# Sequence Changes in a Nanobody against a DUF6894 Domain-Containing Protein

The target is a DUF6894 domain-containing protein from Bosea, with the sequence: MPRYRFITNNGGDHAVEIECQDDKVAREEARKAFAEAAHDALVDADDFEMTMTVEAKGKVIYRARFSFDGGDVN

The starting nanobody, like the target, is numbered sequentially along the chain shown: QVQLVESGGALVQPGGSLRLSCAASGFTLSAFKARWYRQAPGKEREWVAGMRIGSGGTSYEDSVKGRFTISRDDARNTVYLQMNSLKPEDTAVYYCNVRFIRDYWGQGTQVTVSS

Structures and outcomes alike are computed, not measured: each change in binding reflects how a structure prediction model rates the interface of that variant.

## 1. A31S/I101Y

The first mutant joins A31S, in CDR1, to I101Y, in CDR3, and its predicted binding is reduced. The starting design is the parent here, and neither it nor the mutant is placed on the target with confidence. The contacts therefore cannot explain the result, nor can the two changes be told apart. The parent stands.

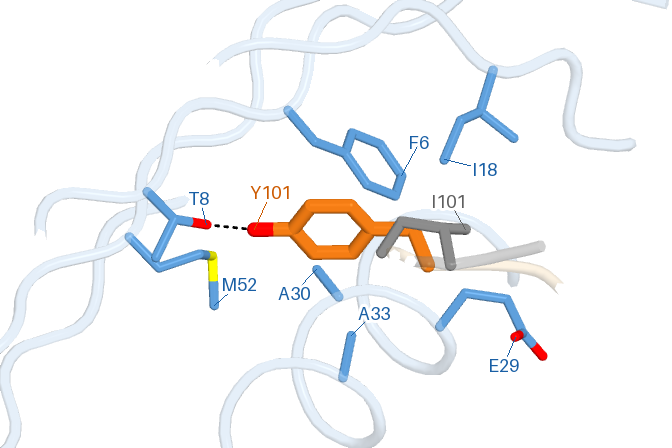
Close-up of I101Y, with the old side chain in gray, the new one in orange and target residues F6, T8, I18, E29, A30, A33 and M52 in blue. In every panel, a dashed line is a polar contact in that particular model; the text follows the consensus of the predictions, so the two can differ.

## 2. I101F/R102K

Two neighboring CDR3 residues change together in I101F/R102K, which is predicted to diminish binding. The first swaps a branched aliphatic side chain for an aromatic ring, and the second keeps the positive charge. With no reliable pose before or after, the loss cannot be assigned to either one. The parent is kept.

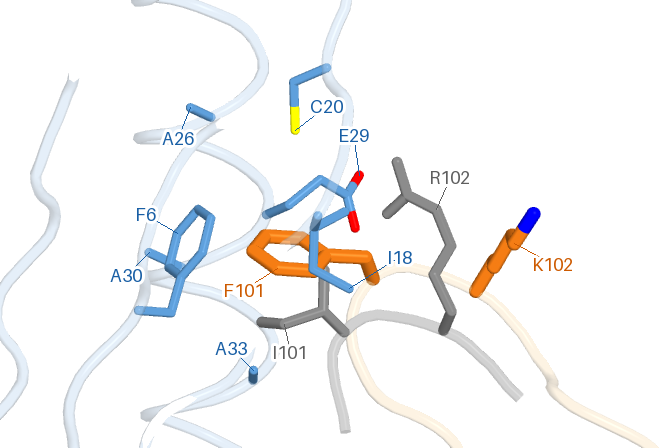
Close-up of I101F/R102K, with target residues F6, I18, C20, A26, E29, A30 and A33.

## 3. I53F/F100R

I53F, in CDR2, and F100R, in CDR3, are computed to be unfavorable as a pair. One enlarges a hydrophobic side chain, while the other replaces an aromatic ring with a positive charge. Either could be responsible, and the poses are again too uncertain to say what each residue touches. The parent remains in place.

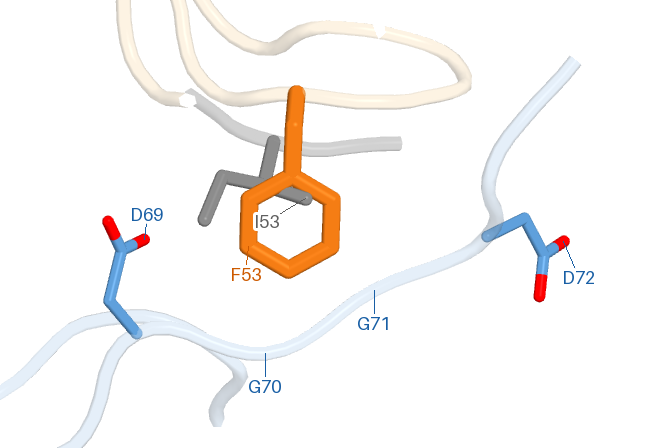
Close-up of I53F, with the old binder laid onto the new pose and target residues D69, G70, G71 and D72.

## 4. F100Y

F100Y alone leaves predicted binding unchanged. It adds one hydroxyl group to the CDR3 ring, giving the side chain a way to hydrogen-bond while keeping its aromatic character. Without a trustworthy pose, whether that hydroxyl finds a partner on the target is unknown. The change is not carried forward.

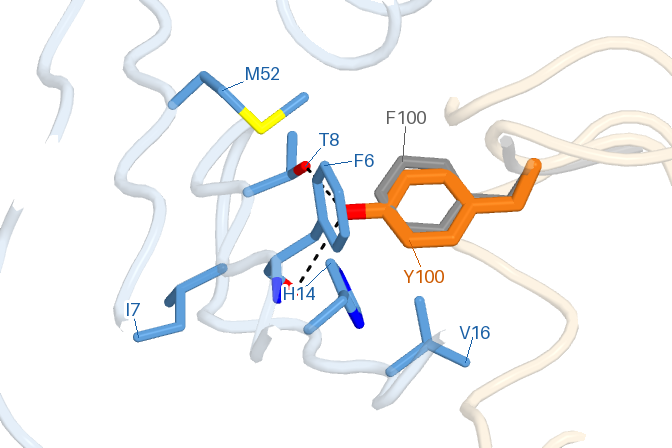
Close-up of F100Y, with target residues F6, I7, T8, H14, V16 and M52.

## 5. Y104F

Y104F, near the end of CDR3, is the reverse kind of change, removing a hydroxyl from an aromatic ring. Predicted binding stays level with the parent. The model offers no dependable contacts for either residue, so all that can be said is that the hydroxyl is not visibly needed in this background. The parent is retained.

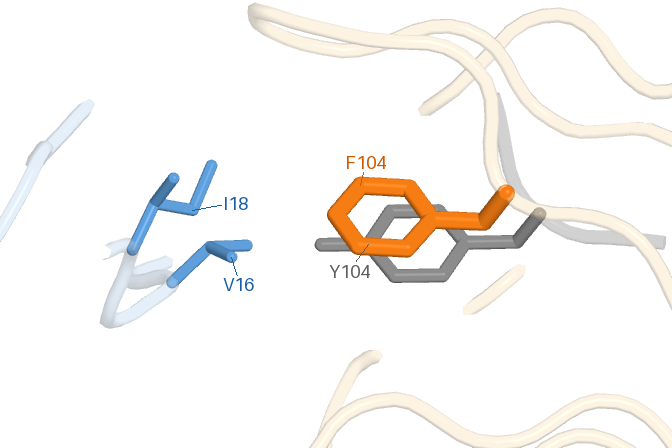
Close-up of Y104F, with target residues V16 and I18.

## 6. G54Y

In CDR2, G54Y is predicted to boost binding, and the mutant becomes the new parent. A confident contact now appears at this position: the Y54 side chain lies against A41 and F48 of the target, and its backbone hydrogen-bonds to D44. Glycine has no side chain to offer such a surface, so the gain plausibly comes from the aromatic ring covering hydrophobic target residues.

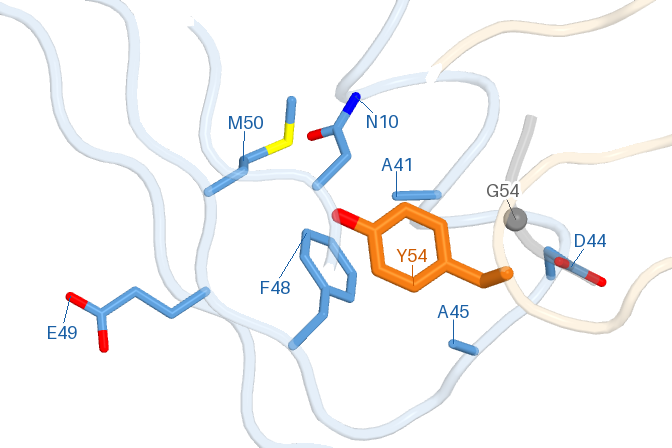
Close-up of G54Y, with target residues N10, A41, D44, A45, F48, E49 and M50.

## 7. G57S

Predicted binding is unchanged by G57S, at the edge of CDR2. G57 makes no lasting contact in the parent, whereas S57 hydrogen-bonds to target D44, and the binder's Y54 gains a hydrogen bond to target N10. These extra polar contacts bring no computed benefit, perhaps because D44 already has other partners on the binder. The parent carries on without the serine.

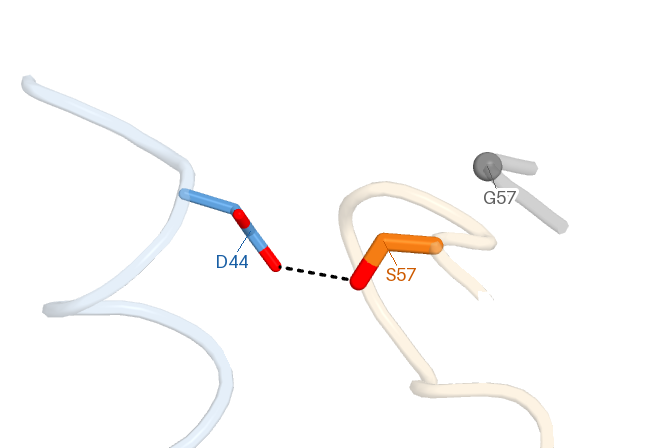
Close-up of G57S, with target residue D44.

## 8. S30G

S30G, in CDR1, makes no difference to predicted binding. Position 30 has no lasting contact in the parent, and G30 only grazes target H14. Nearby, the binder's R52 shifts from D44 toward D40 and V43, I53 settles against A37, and the backbone hydrogen bond from S55 to D44 disappears. These gains and losses may simply offset one another. S30 stays.

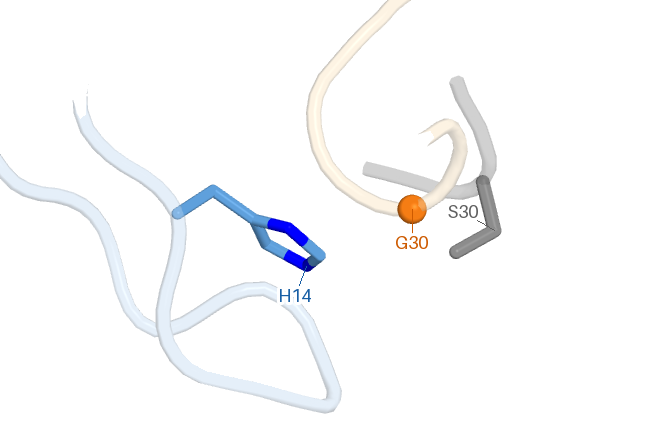
Close-up of S30G, with target residue H14.

## 9. F100Y/Y104W

The CDR3 pair F100Y/Y104W improves predicted binding and becomes the new parent. F100 sits among F6, T8, V16 and M52 of the target. Y100 instead lies against T8, H14, A15 and V16, and its side chain hydrogen-bonds to the backbone of F6, H14 and A15. At 104, tyrosine makes only slight contact with I18, while tryptophan covers both V16 and I18. The new hydrogen bonds and the larger hydrophobic surface both suit this strand, but the pair does not show which matters more. It also outweighs the loss of Y54's contact with F48.

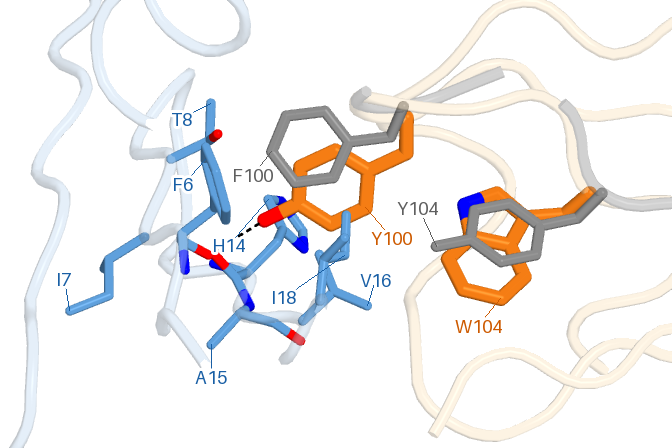
Close-up of F100Y/Y104W, with target residues F6, I7, T8, H14, A15, V16 and I18.

## 10. F32S/I53R

Joining F32S, in CDR1, to I53R, in CDR2, leaves predicted binding unchanged. F32 rests on target H14, a contact that serine gives up. I53 barely meets D44, whereas R53 forms salt bridges with E36 and D40 on the acidic face of a target helix. The new charge pairing may be paid for elsewhere, since the binder's K33 loses its own salt bridge with D40. The parent is kept.

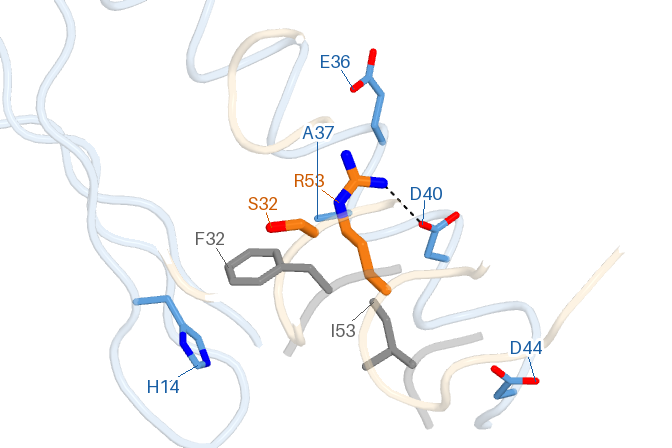
Close-up of F32S/I53R, with target residues H14, E36, A37, D40 and D44.

## 11. F32S/I53R/G57S

With G57S added to the same two changes, the triple mutant is computed to be favorable and becomes the new parent. R53 again pairs with E36 and D40, and S32 again loses the contact with H14. K33 now forms a salt bridge with E36, and R52 forms one with D44, so more of the binder's positive charge faces acidic target residues. S57 itself has no lasting contact, so why its addition tips the balance is not explained by the model.

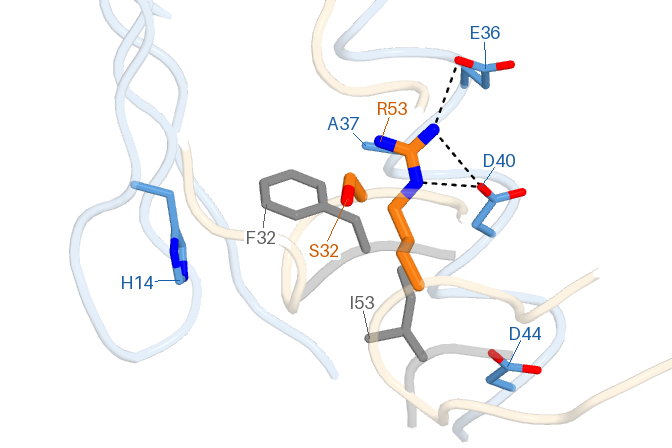
Close-up of F32S/I53R, from the triple mutant, with target residues H14, E36, A37, D40 and D44.

## 12. R99P

R99P, at the start of CDR3, is predicted to diminish binding greatly. In the parent, R99 lies along target E36 and forms a salt bridge with it; P99 touches nothing steadily. The salt bridges from K33 and R53 to E36 vanish as well, as does F27's contact with V16. An uncharged proline cannot pair with the glutamate, which probably accounts for part of this large loss. The parent keeps its arginine.

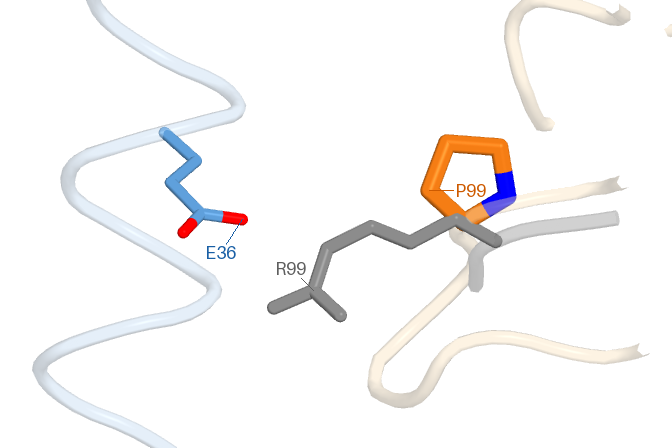
Close-up of R99P, with target residue E36.

## 13. R53A/Y54G

In CDR2, R53A/Y54G reduces predicted binding. R53 has salt bridges with E36 and D40, and Y54 covers N10, A37, A41 and F48; A53 and G54 hold none of these contacts. The mutant thus gives up both charge pairing and aromatic surface, and either loss could explain the result. A new contact between the binder's I101 and target M52 does not make up for it. The parent is unchanged.

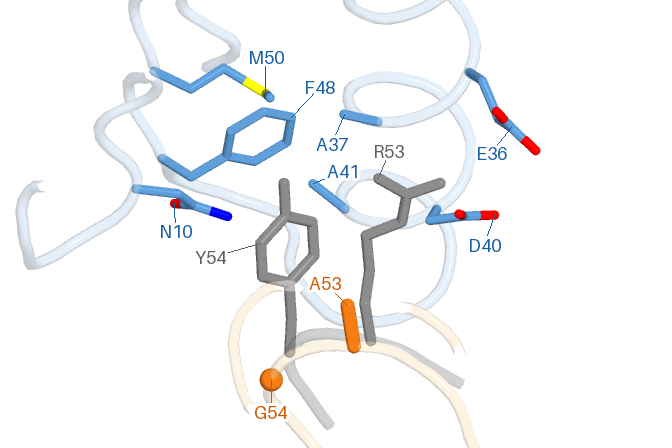
Close-up of R53A/Y54G, with target residues N10, E36, A37, D40, A41, F48 and M50.

## 14. R52H

Predicted binding holds steady with R52H, also in CDR2. R52 forms a salt bridge with target D44, while H52 makes only faint contact there, and neighboring R53 no longer lies against D40. Losing this salt bridge carries no computed penalty, which suggests that it adds little while other basic residues still face the helix. R52 is retained.

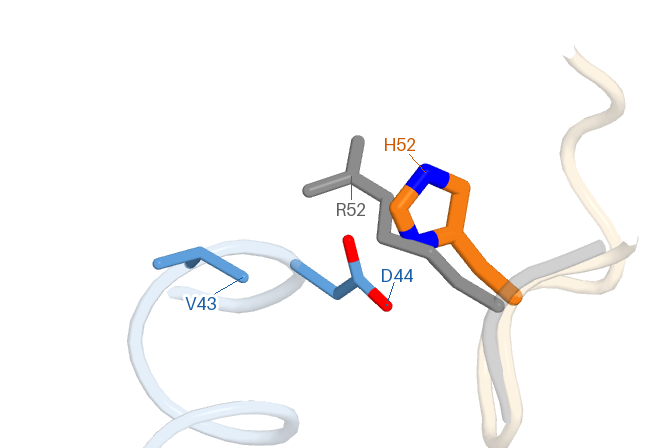
Close-up of R52H, with target residues V43 and D44.

## 15. Y100F

Y100F is predicted to diminish binding. Y100 hydrogen-bonds to T8 and to the backbone of H14; F100 still lies against H14, A15 and V16 but loses those bonds and its contact with T8. Phenylalanine lacks the hydroxyl, the likeliest reason for the drop. The binder's K33 and R53 also lose salt bridges to the acidic helix, so the damage is not purely local. The parent keeps its tyrosine.

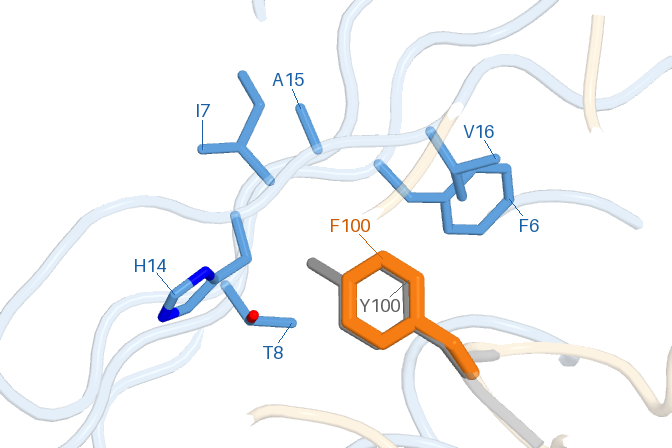
Close-up of Y100F, with target residues F6, I7, T8, H14, A15 and V16.

## 16. S30G

S30G is tried again in CDR1, now on a parent that carries the changes at 32, 53, 54, 57, 100 and 104. This time predicted binding is improved, and the mutant becomes the new parent. Yet serine and glycine alike make only marginal contact with target H14, so the contacts do not explain the gain.

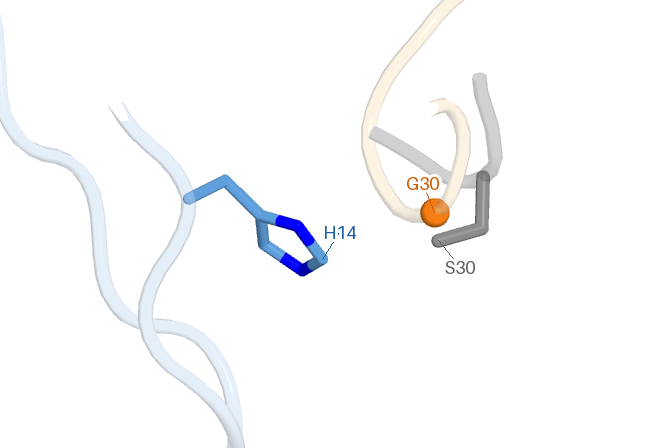
Close-up of S30G, with target residue H14.

## 17. Y100F

On the new parent, Y100F is computed to be strongly unfavorable. The ring still lies against T8, H14, A15 and V16, but the hydrogen bonds to T8 and to the backbone of T8 and H14 are gone. Because the hydrophobic contacts survive, the missing hydroxyl is the most plausible cause. R53's packing against D40 is also lost. Y100 stays.

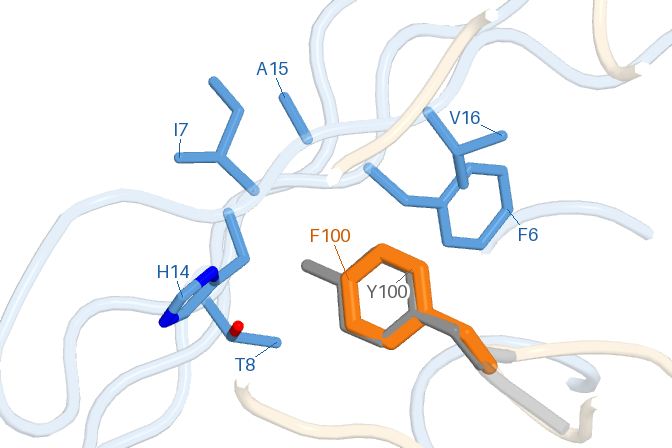
Close-up of Y100F, with target residues F6, I7, T8, H14, A15 and V16.

## 18. F27H

F27H, in CDR1, causes a large drop in predicted binding. F27 lies against target V16, whereas H27 only brushes A15 and V16. The binder's Y100 and I101 also lose contacts with A15 and V16 respectively. Histidine is more polar than phenylalanine and probably suits this hydrophobic spot less well. The parent is kept.

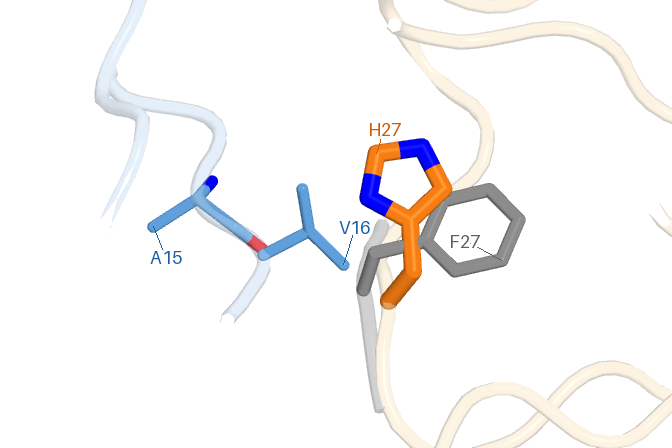
Close-up of F27H, with target residues A15 and V16.

## The best design

The best design overall is the S30G mutant from section 16, predicted to bind far better than the starting nanobody, through an interface modelled with moderate confidence. Its sequence is: QVQLVESGGALVQPGGSLRLSCAASGFTLGASKARWYRQAPGKEREWVAGMRRYSGSTSYEDSVKGRFTISRDDARNTVYLQMNSLKPEDTAVYYCNVRYIRDWWGQGTQVTVSS

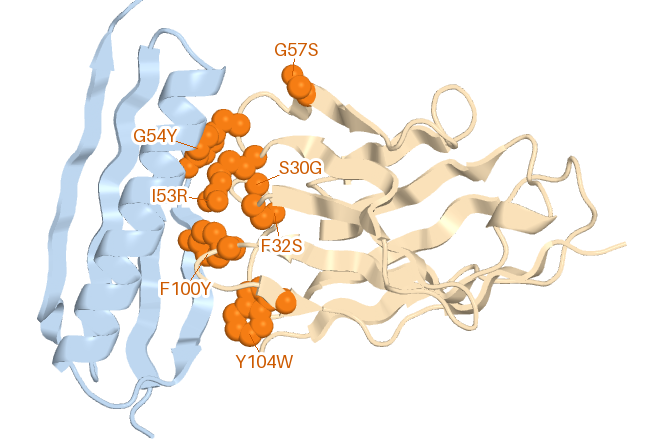
The whole final complex, with the target in pale blue, the binder in pale orange and the side chains that differ from the start as orange spheres.

## What this target wants from a binder

The predictions favor a binder that meets two surfaces at once: an acidic helix, with E36, D40 and D44, and a strand region including T8, H14, V16 and I18.

Toward the helix, they favor positive charge. R99 has the clearest support, since proline there is very costly. R53 looks useful, but it has been tested only alongside other changes. R52 is less critical, as histidine does equally well. Beside these charges, position 54 favors a tyrosine that covers A41 and F48.

Toward the strands, position 100 favors a tyrosine, whose ring and hydroxyl both find partners; phenylalanine loses ground twice once the interface is in place. Position 27 favors a hydrophobic aromatic residue against V16. Tryptophan at 104 fits beside I18, though its own contribution is not isolated. Isoleucine at 101 sits well among F6, V16, I18 and A33, and both mutants that replace it are predicted to be worse, though each carries a second change.

What the predictions advise against is removing the charge at 99, the hydroxyl at 100 or the hydrophobic ring at 27. Small changes at 30 and 57 depend on the background: each is neutral when first tried alone, yet S30G helps later, and G57S is part of an improved triple mutant. A neutral change may therefore merit another trial once the surrounding interface has changed.